Substitutions in a helical minibinder against a Bacillaceae transposase

The surface of the transposase covered by the binder joined two regions: a histidine-rich helical face and a stretch of loops and short helices that mixed nonpolar and charged side chains. The 68-residue binder lay against it with two helices. All structures and outcomes were computed rather than measured, so each statement about binding is a prediction drawn from a modeled interface.

Target sequence: MNPISRTKRIWYPDAVYHVTTRGNRREPLFYSHLDYHHYLKILSHCIPKYSVKLFSYCLMPNHTHLQIQCCKSPPGDFMKELSETYAMYFNKKYELTGHVFQGRYGAELIEDRSYLLDTSRYIHMNPVAADLVMYPLEYPWSSYRYYASQSVCSFLDTSFILEQFQKSKSLYRDYVESRITPVVEQ

Starting binder sequence: MNRFEGLSEEELEEAMEAMEFFLEFFDDLMEYFKEKRKEGGDGSDDKLEFLRFFIKRFFQFYEELFPE

Structure prediction before any mutation:
Amino acid sequence: MNPISRTKRIWYPDAVYHVTTRGNRREPLFYSHLDYHHYLKILSHCIPKYSVKLFSYCLMPNHTHLQIQCCKSPPGDFMKELSETYAMYFNKKYELTGHVFQGRYGAELIEDRSYLLDTSRYIHMNPVAADLVMYPLEYPWSSYRYYASQSVCSFLDTSFILEQFQKSKSLYRDYVESRITPVVEQ
Amino acid sequence: MNRFEGLSEEELEEAMEAMEFFLEFFDDLMEYFKEKRKEGGDGSDDKLEFLRFFIKRFFQFYEELFPE
């Protein structure tokens, strides 16, 4: 639980976080498929600019999840540029003013291997948990497809997580998808 | 096709990039269900579910670009 004060988040080189943002007043962050794609384009520019490694992401309709490693600086400047650039796009496109995101991003420091893996699974399973899709690969706006297919995302680092699964995407997929209802039941 | 007449060159390029993204995504989804069929052995229902999902999502994306 965060204290009441607005103290700086704890950071050290290569610190890993689960970062969250939410839309203001429960409003969607994304209205069209082009909006999701535009966010990912901005993300692709911010990742190398701030020396961030991205391990997992999921863009939900009204909130986002990122699992990142902040190699050379705290996450604040990265998140500020990402969020402000997207908000400018969103407000211009939909002729809106004011804050798109509700407050400052949330960030939880990840220092435990088990928690690192649990967070990746949680992020990729979020669309299933929200009843948007039956299988996590069916959601186009998460990083799961790059763990479950041969496709490569240039700004995503899959090797860090996959090392924990003997470099096997199949073992990672089994880890994420355990307990999903079998397709036959449809 | 009035939507394309109202798009800047940059907006049109981004729309094309998004379409390429979705085509790659659908290929990934097809390969995923092929692999599950090899592992599970009941892949006929997987193909029908993929086709339903593909048609629904593709037309949702199409309507965003070509609203009539």
């Amino acid at each position: 639980m965060n204290p009441i004060s607005r103290t700086k988040r704890i950071w050290y080189p290569d610190a890993v976080y689960h970062v969250t943002t939410r839309g203001n007043r429960r409003e969607p962050l994304f209205y069209s498929h082009l909006d999701y794609h535009h966010y990912l384009k901005i993300l692709s520019h911010c990742i190398p600019k701030y020396s961030v490694k991205l391990f997992s992401y999921c863009l939900m309709p009204n909130h986002t999840h990122l699992q990142i490693q902040c190699c050379k600086s705290p996450p604040g400047d990265f998140m500020k540029e990402l969020s402000e650039t997207y908000a400018m796009y969103f407000n211009k496109k939909y002729e809106l003013t004011g804050h798109v995101f509700q407050g400052r991003y949330g960030a939880e420091l990840i220092e435990d291997r088990s928690y690192l893996l649990d967070t990746s699974r949680y992020i990729h399973m979020n669309p299933v948990a929200a009843d948007l899709v039956m299988y996590p690969l069916e959601y186009p706006w998460s990083s799961y497809r790059y763990y479950a297919s041969q496709s490569v995302c240039s700004f995503l680092d899959t090797s860090f997580i996959l090392e924990q699964f003997q470099k096997s995407k199949s073992l990672y997929r089994d880890y994420v998808e355990s307990r999903i209802t079998p397709v036959v039941e449809q | 096709m009035n939507r394309f007449e109202g798009l800047s060159e940059e907006e049109l390029e981004e729309a094309m990039e998004a379409m390429e993204f979705f085509l790659e995504f659908f290929d990934d989804l097809m390969e995923y269900f092929k692999e599950k069929r090899k592992e599970g052995g009941d892949g006929s229902d997987d193909k029908l579910e993929f086709l339903r999902f593909f048609i629904k999502r593709f037309f949702q994306f199409y309507e965003e670009l070509f609203p009539e």

Each step made substitutions in the best binder so far, the incumbent, and was compared with it. The starting design was the first incumbent.

Step 1. Glu17His, Phe33Tyr and Gln60Ala were expected to reduce affinity greatly. Glu17, on helix 1, had formed a salt bridge with target Lys41, which histidine would be unlikely to replace; the other two positions had only grazed the target. The variant could not be placed reliably, leaving the cause uncertain.

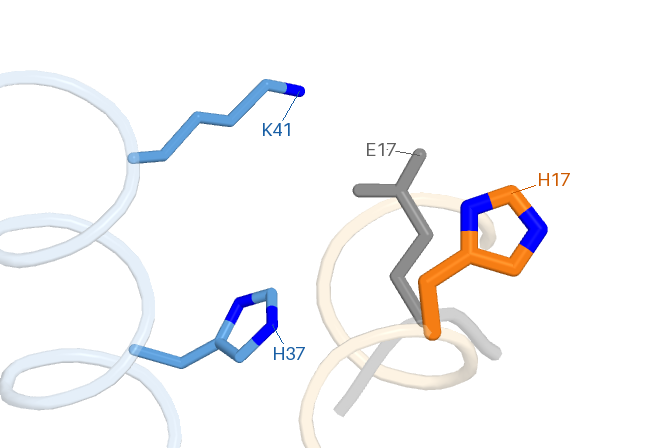
Glu17His overlaid on the incumbent's pose near target His37 and Lys41, with the old side chain gray, the new one orange and target residues blue. The close-ups each come from a single predicted structure, whose polar contacts are dashed; the text goes by what most predictions agree on, which may be fewer bonds.

Step 2. The pair Ala18Thr and Asp46Gln was strongly disfavored by the calculation. Ala18 had rested against target His37, while Asp46, on helix 2, had no consistent partner. A branched side chain might have crowded His37 in this background, but no dependable pose emerged to test that idea.

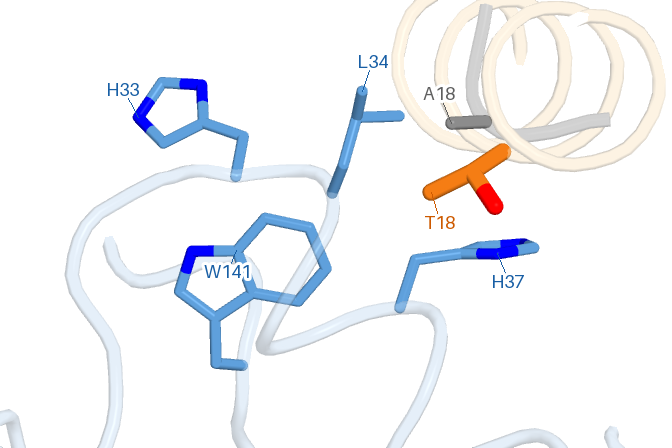
Ala18Thr overlaid on the incumbent's pose near target His33, Leu34, His37 and Trp141.

Step 3. Phe21Thr with Leu29Ala was predicted to boost binding and gave a new incumbent. Phe21 had lain against target His37, Pro140 and Trp141, and Leu29 against target Leu137 and Glu138; their smaller replacements made only glancing contact. Elsewhere, binder Glu14 reached target His37 and Asp46 hydrogen-bonded to target Tyr135, although Phe53 and Glu64 each lost a packing contact. Removing bulk from helix 1 may have let the binder settle differently.

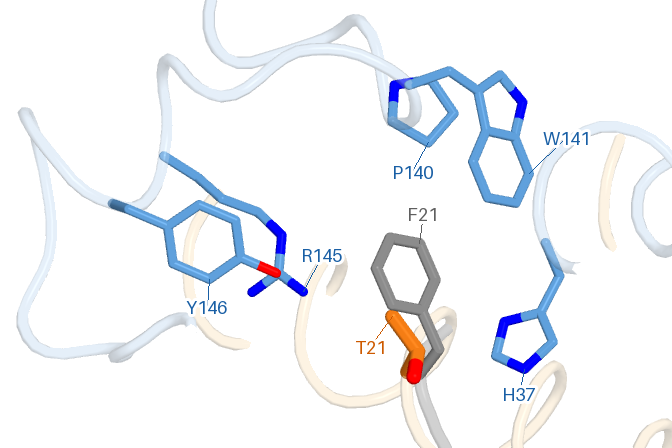
Phe21Thr with target His37, Pro140, Trp141 and Arg145.

Step 4. With Phe22Ser and Phe61Gln, the design scored far below the incumbent. Both phenylalanines had leaned on target His33, one from each helix, and Phe61 had also covered target Leu34. The variant had no trustworthy pose. Two polar replacements probably removed nonpolar cover from this patch and may have loosened the binder's own core.

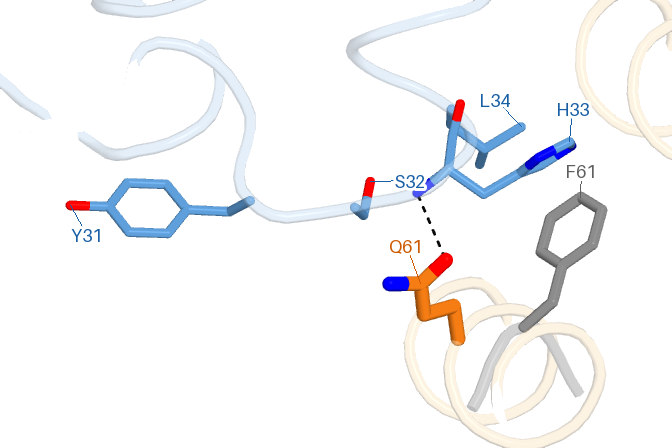
Phe61Gln with target Ser32, His33 and Leu34.

Step 5. Phe50His and Glu64Asn produced what was expected to be a weaker binder. Glu64 had hydrogen-bonded to target Ser32 and the His33 backbone and formed a salt bridge with target Lys93; the shorter, neutral asparagine only brushed Ser32. His50 gained a hydrogen bond to target Glu138 and contact with Met134 and Tyr135, but binder Asp46 lost its hold on Tyr135. The losses apparently outweighed the gains.

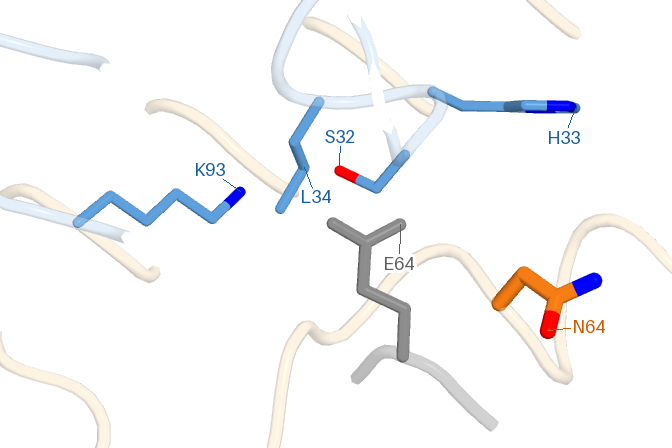
Glu64Asn with target Ser32, His33, Leu34 and Lys93.

Step 6. Asp46Gln and Arg57Ile left predicted affinity essentially unchanged, and the incumbent stayed. Gln46 traded the hydrogen bond to target Tyr135 for one to Glu138 and lay against Met134 and Tyr135. Ile57 packed against target Trp141, which arginine had scarcely reached. Either both substitutions were neutral or their effects canceled.

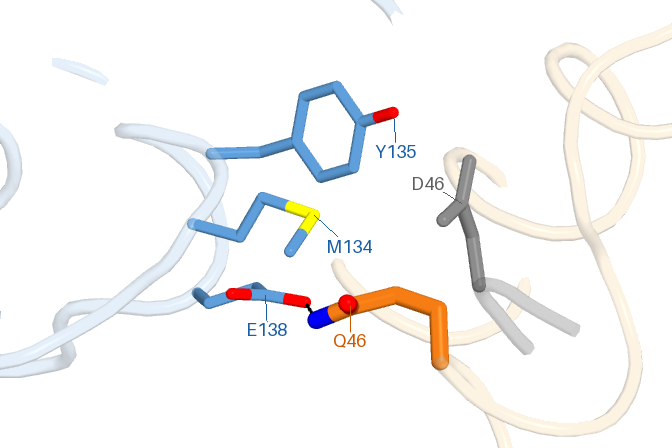
Asp46Gln with target Met134, Tyr135 and Glu138.

Step 7. The calculation strongly disfavored Ala18His, Asp28Ser and Phe61His. Asp28 had linked helix 1 to target Arg145 by a salt bridge and to Ser149 and Ser151 by hydrogen bonds, a network that serine would struggle to maintain. The histidines added bulk beside target His37 and polarity beside target Leu34. Without a credible pose, these effects could not be separated.

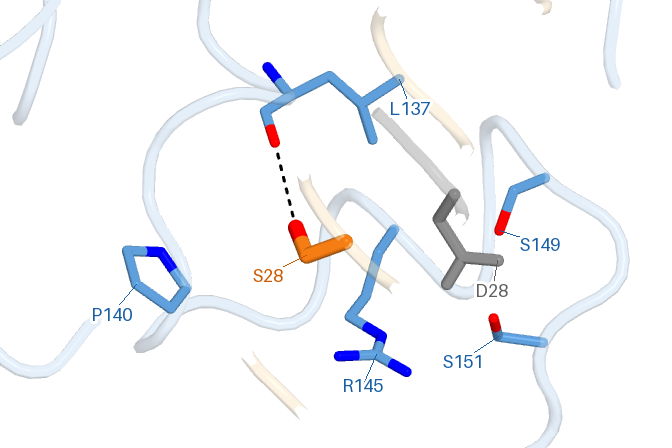
Asp28Ser with target Arg145, Ser149 and Ser151.

Step 8. Phe25Asn, Asp28Gln and Glu64Ser were predicted to diminish binding sharply, and the model found no convincing placement. Phe25 had spanned target Glu138, Tyr139, Pro140 and Arg145. Replacing that ring with a small amide while removing the charges of binder Asp28 and Glu64 plausibly weakened three attachment points at once.

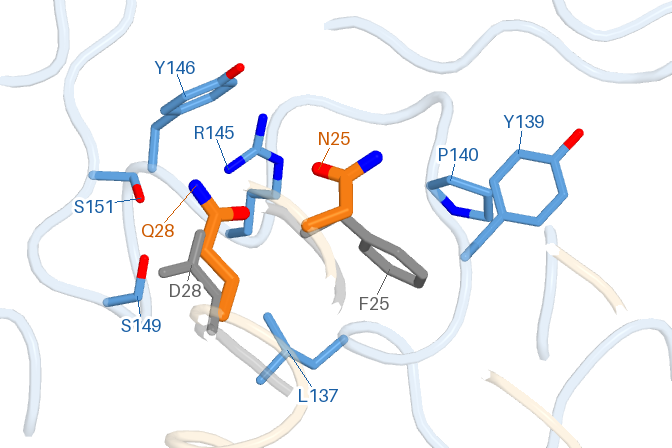
Asp28Gln and Phe25Asn overlaid on the incumbent's pose near target Pro140, Arg145, Ser149 and Ser151.

Step 9. The variant carrying Ala29Val and Glu64Trp scored below the incumbent. Val29 made fuller contact with target Leu137, but Trp64 kept only the packing against target Leu34, giving up the hydrogen bonds and salt bridge of glutamate. Binder Asp46 again lost target Tyr135. As in step 5, the result suggested that position 64 was better served by a carboxylate.

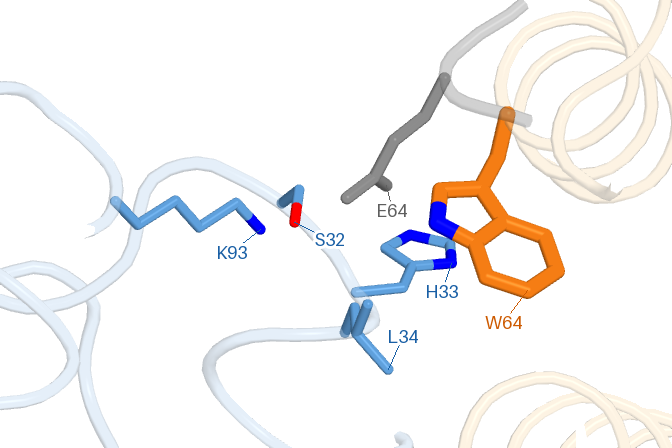
Glu64Trp with target Ser32, His33, Leu34 and Lys93.

Step 10. Phe25Thr with Asp28Leu was expected to be a much weaker binder, with no reliable pose. Threonine offered less surface to target Pro140 and its neighbors, and leucine could supply neither a charge for target Arg145 nor hydrogen bonds for Ser149 and Ser151. This step alone could not apportion the loss.

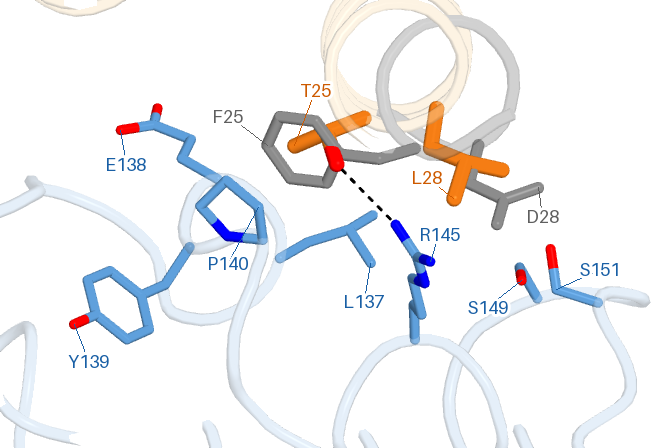
Phe25Thr and Asp28Leu with target Pro140, Arg145, Ser149 and Ser151.

Step 11. A large drop in affinity was predicted for Ala18Gln and Ala29Val. The complex was too uncertain to show new contacts. Val29 had been accommodated beside target Leu137 in step 9, so suspicion fell more on the long glutamine, which may not have fitted where alanine met target His37.

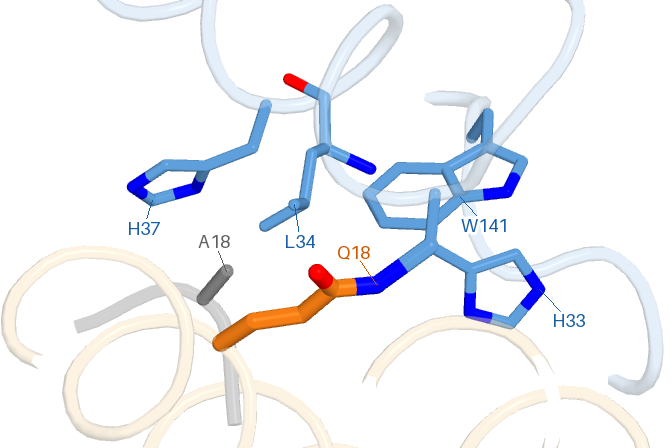
Ala18Gln with target His33, Leu34, His37 and Trp141.

Step 12. Tyr32Met and Gly41Glu were expected to enhance affinity, and both were carried forward. Met32 kept the nonpolar contacts with target Tyr135 and Leu137 but lost those with Arg173 and Glu177, including a hydrogen bond. Binder position 41, in the loop, had no stable target contact before or after. The contacts did not explain the gain.

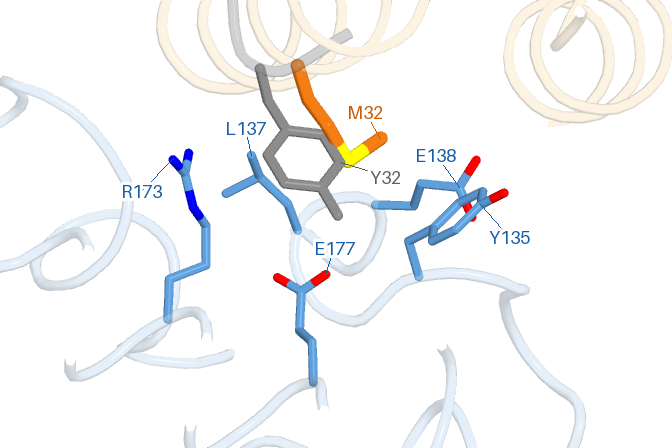
Tyr32Met with target Tyr135, Leu137, Arg173 and Glu177.

Step 13. Asp28Leu combined with Arg57Ile scored far below the incumbent and could not be positioned with confidence. Arg57 had made only marginal contact, and isoleucine had been tolerated there in step 6. The likelier cause was therefore the leucine, which replaced the acidic partner of target Arg145, Ser149 and Ser151.

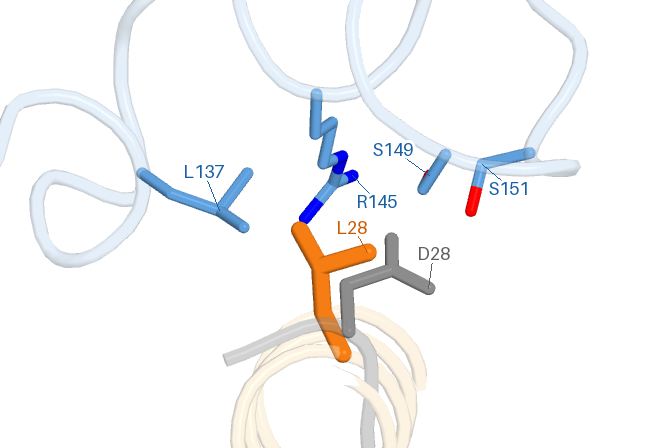
Asp28Leu with target Leu137, Arg145, Ser149 and Ser151.

Step 14. Phe53Tyr and Arg57Ile were favored by the calculation and entered the incumbent. Tyr53 retained target Pro140 and extended to Val133, while Ile57 again lay against target Trp141. Helix 2 thus covered more nonpolar surface, a plausible source of the gain, though neither substitution was tested alone.

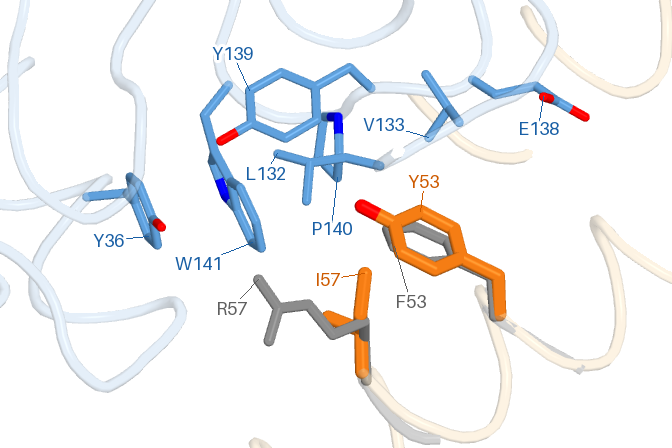
Phe53Tyr and Arg57Ile with target Val133, Pro140 and Trp141.

Step 15. Phe25Thr and Asp46Gln were predicted to diminish binding. Thr25 held target Glu138 and Pro140 but no longer reached Tyr139 or Arg145. Gln46 stayed against target Met134 and Tyr135 without the hydrogen bond that aspartate had made. Binder Asp28 gained contact with target Leu137, apparently too little to compensate.

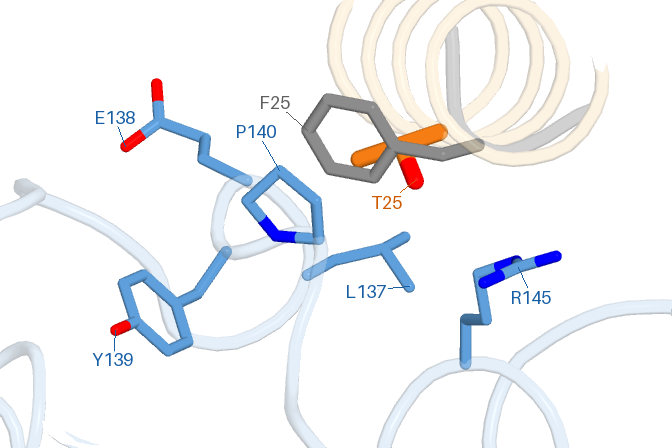
Phe25Thr with target Glu138, Tyr139, Pro140 and Arg145.

Step 16. Ala18Thr, Phe22Leu and Phe25Thr gave what was expected to be a stronger binder, which became the incumbent. Thr18 contacted target His33, Leu34, His37 and Trp141, where alanine had met only His33 and His37. Leu22 kept target Pro140 but lost His33, and Thr25 behaved as in step 15. Binder Glu17 gained a hydrogen bond to target His37 and Thr21 reached Trp141, while Tyr53 and Ile57 released Pro140 and Trp141, respectively. Both new threonines had appeared in disfavored variants, so their value probably depended on context; shrinking the two rings together may have let helix 1 seat more closely.

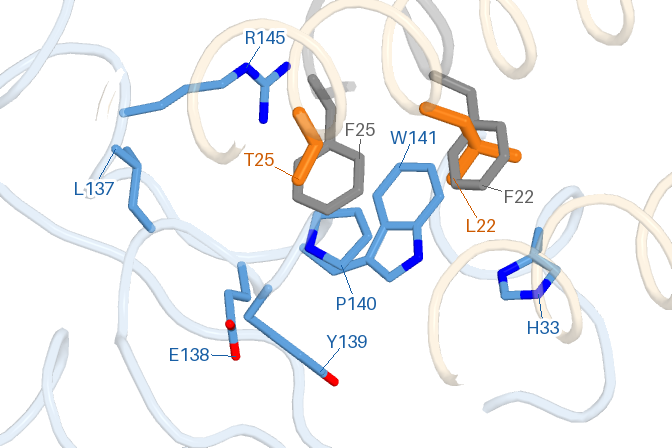
Phe25Thr and Phe22Leu with target His33, Glu138, Pro140 and Trp141.

Step 17. Asp45Lys and Gln60Glu made no appreciable difference to predicted binding and were not retained. Position 45 had no persistent target contact with either charge. Glu60 preserved the hydrogen bond that glutamine had made to target His33, which suggested that this contact did not require a charge.

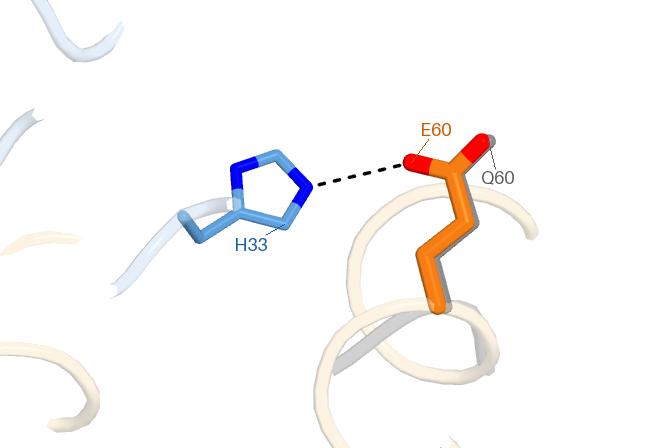
Gln60Glu with target His33.

The best design overall came from step 16. It scored far above the start, with a confidently modeled interface, and carried Ala18Thr, Phe21Thr, Phe22Leu, Phe25Thr, Leu29Ala, Tyr32Met, Gly41Glu, Phe53Tyr and Arg57Ile.

Final binder sequence: MNRFEGLSEEELEEAMETMETLLETFDDAMEMFKEKRKEGEDGSDDKLEFLRYFIKIFFQFYEELFPE

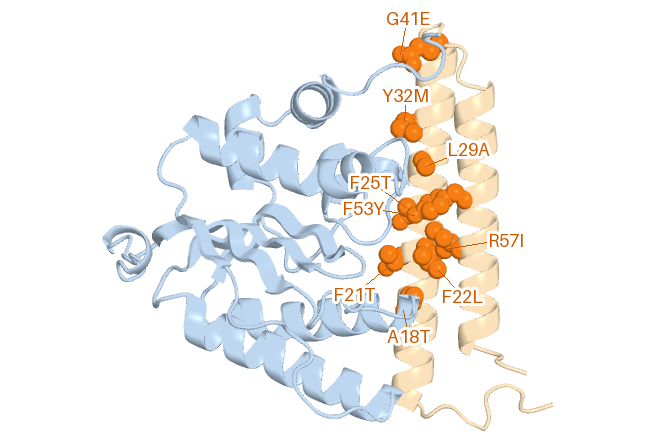
The final complex, with the target pale blue, the binder pale orange and side chains that differ from the start as orange spheres.

The predictions favored compact side chains along the middle of helix 1: threonine at 18, 21 and 25, leucine at 22 and alanine at 29, facing target His37, Glu138, Pro140 and Trp141. These were favored in combinations, and not every reduction in size helped. Larger nonpolar groups suited the flanks, with binder Met32 on target Tyr135 and Leu137, Tyr53 on target Val133, and Ile57 and Phe61 on target His33.

Acidic side chains supplied the polar attachments. Binder Asp28 hydrogen-bonded to target Ser149 and Ser151, although its salt bridge was absent from the final model, and every variant that replaced it was strongly disfavored. Binder Glu64 held the target His33 backbone, Asp46 bonded to target Tyr135, and Glu14, Glu24 and Glu35 paired with target Lys41, Arg145 and Arg173, respectively. With the caveat that no substitution was tested singly, the predictions argued against removing the carboxylates at binder positions 28 and 64, placing histidine or glutamine at 18, or making position 61 polar.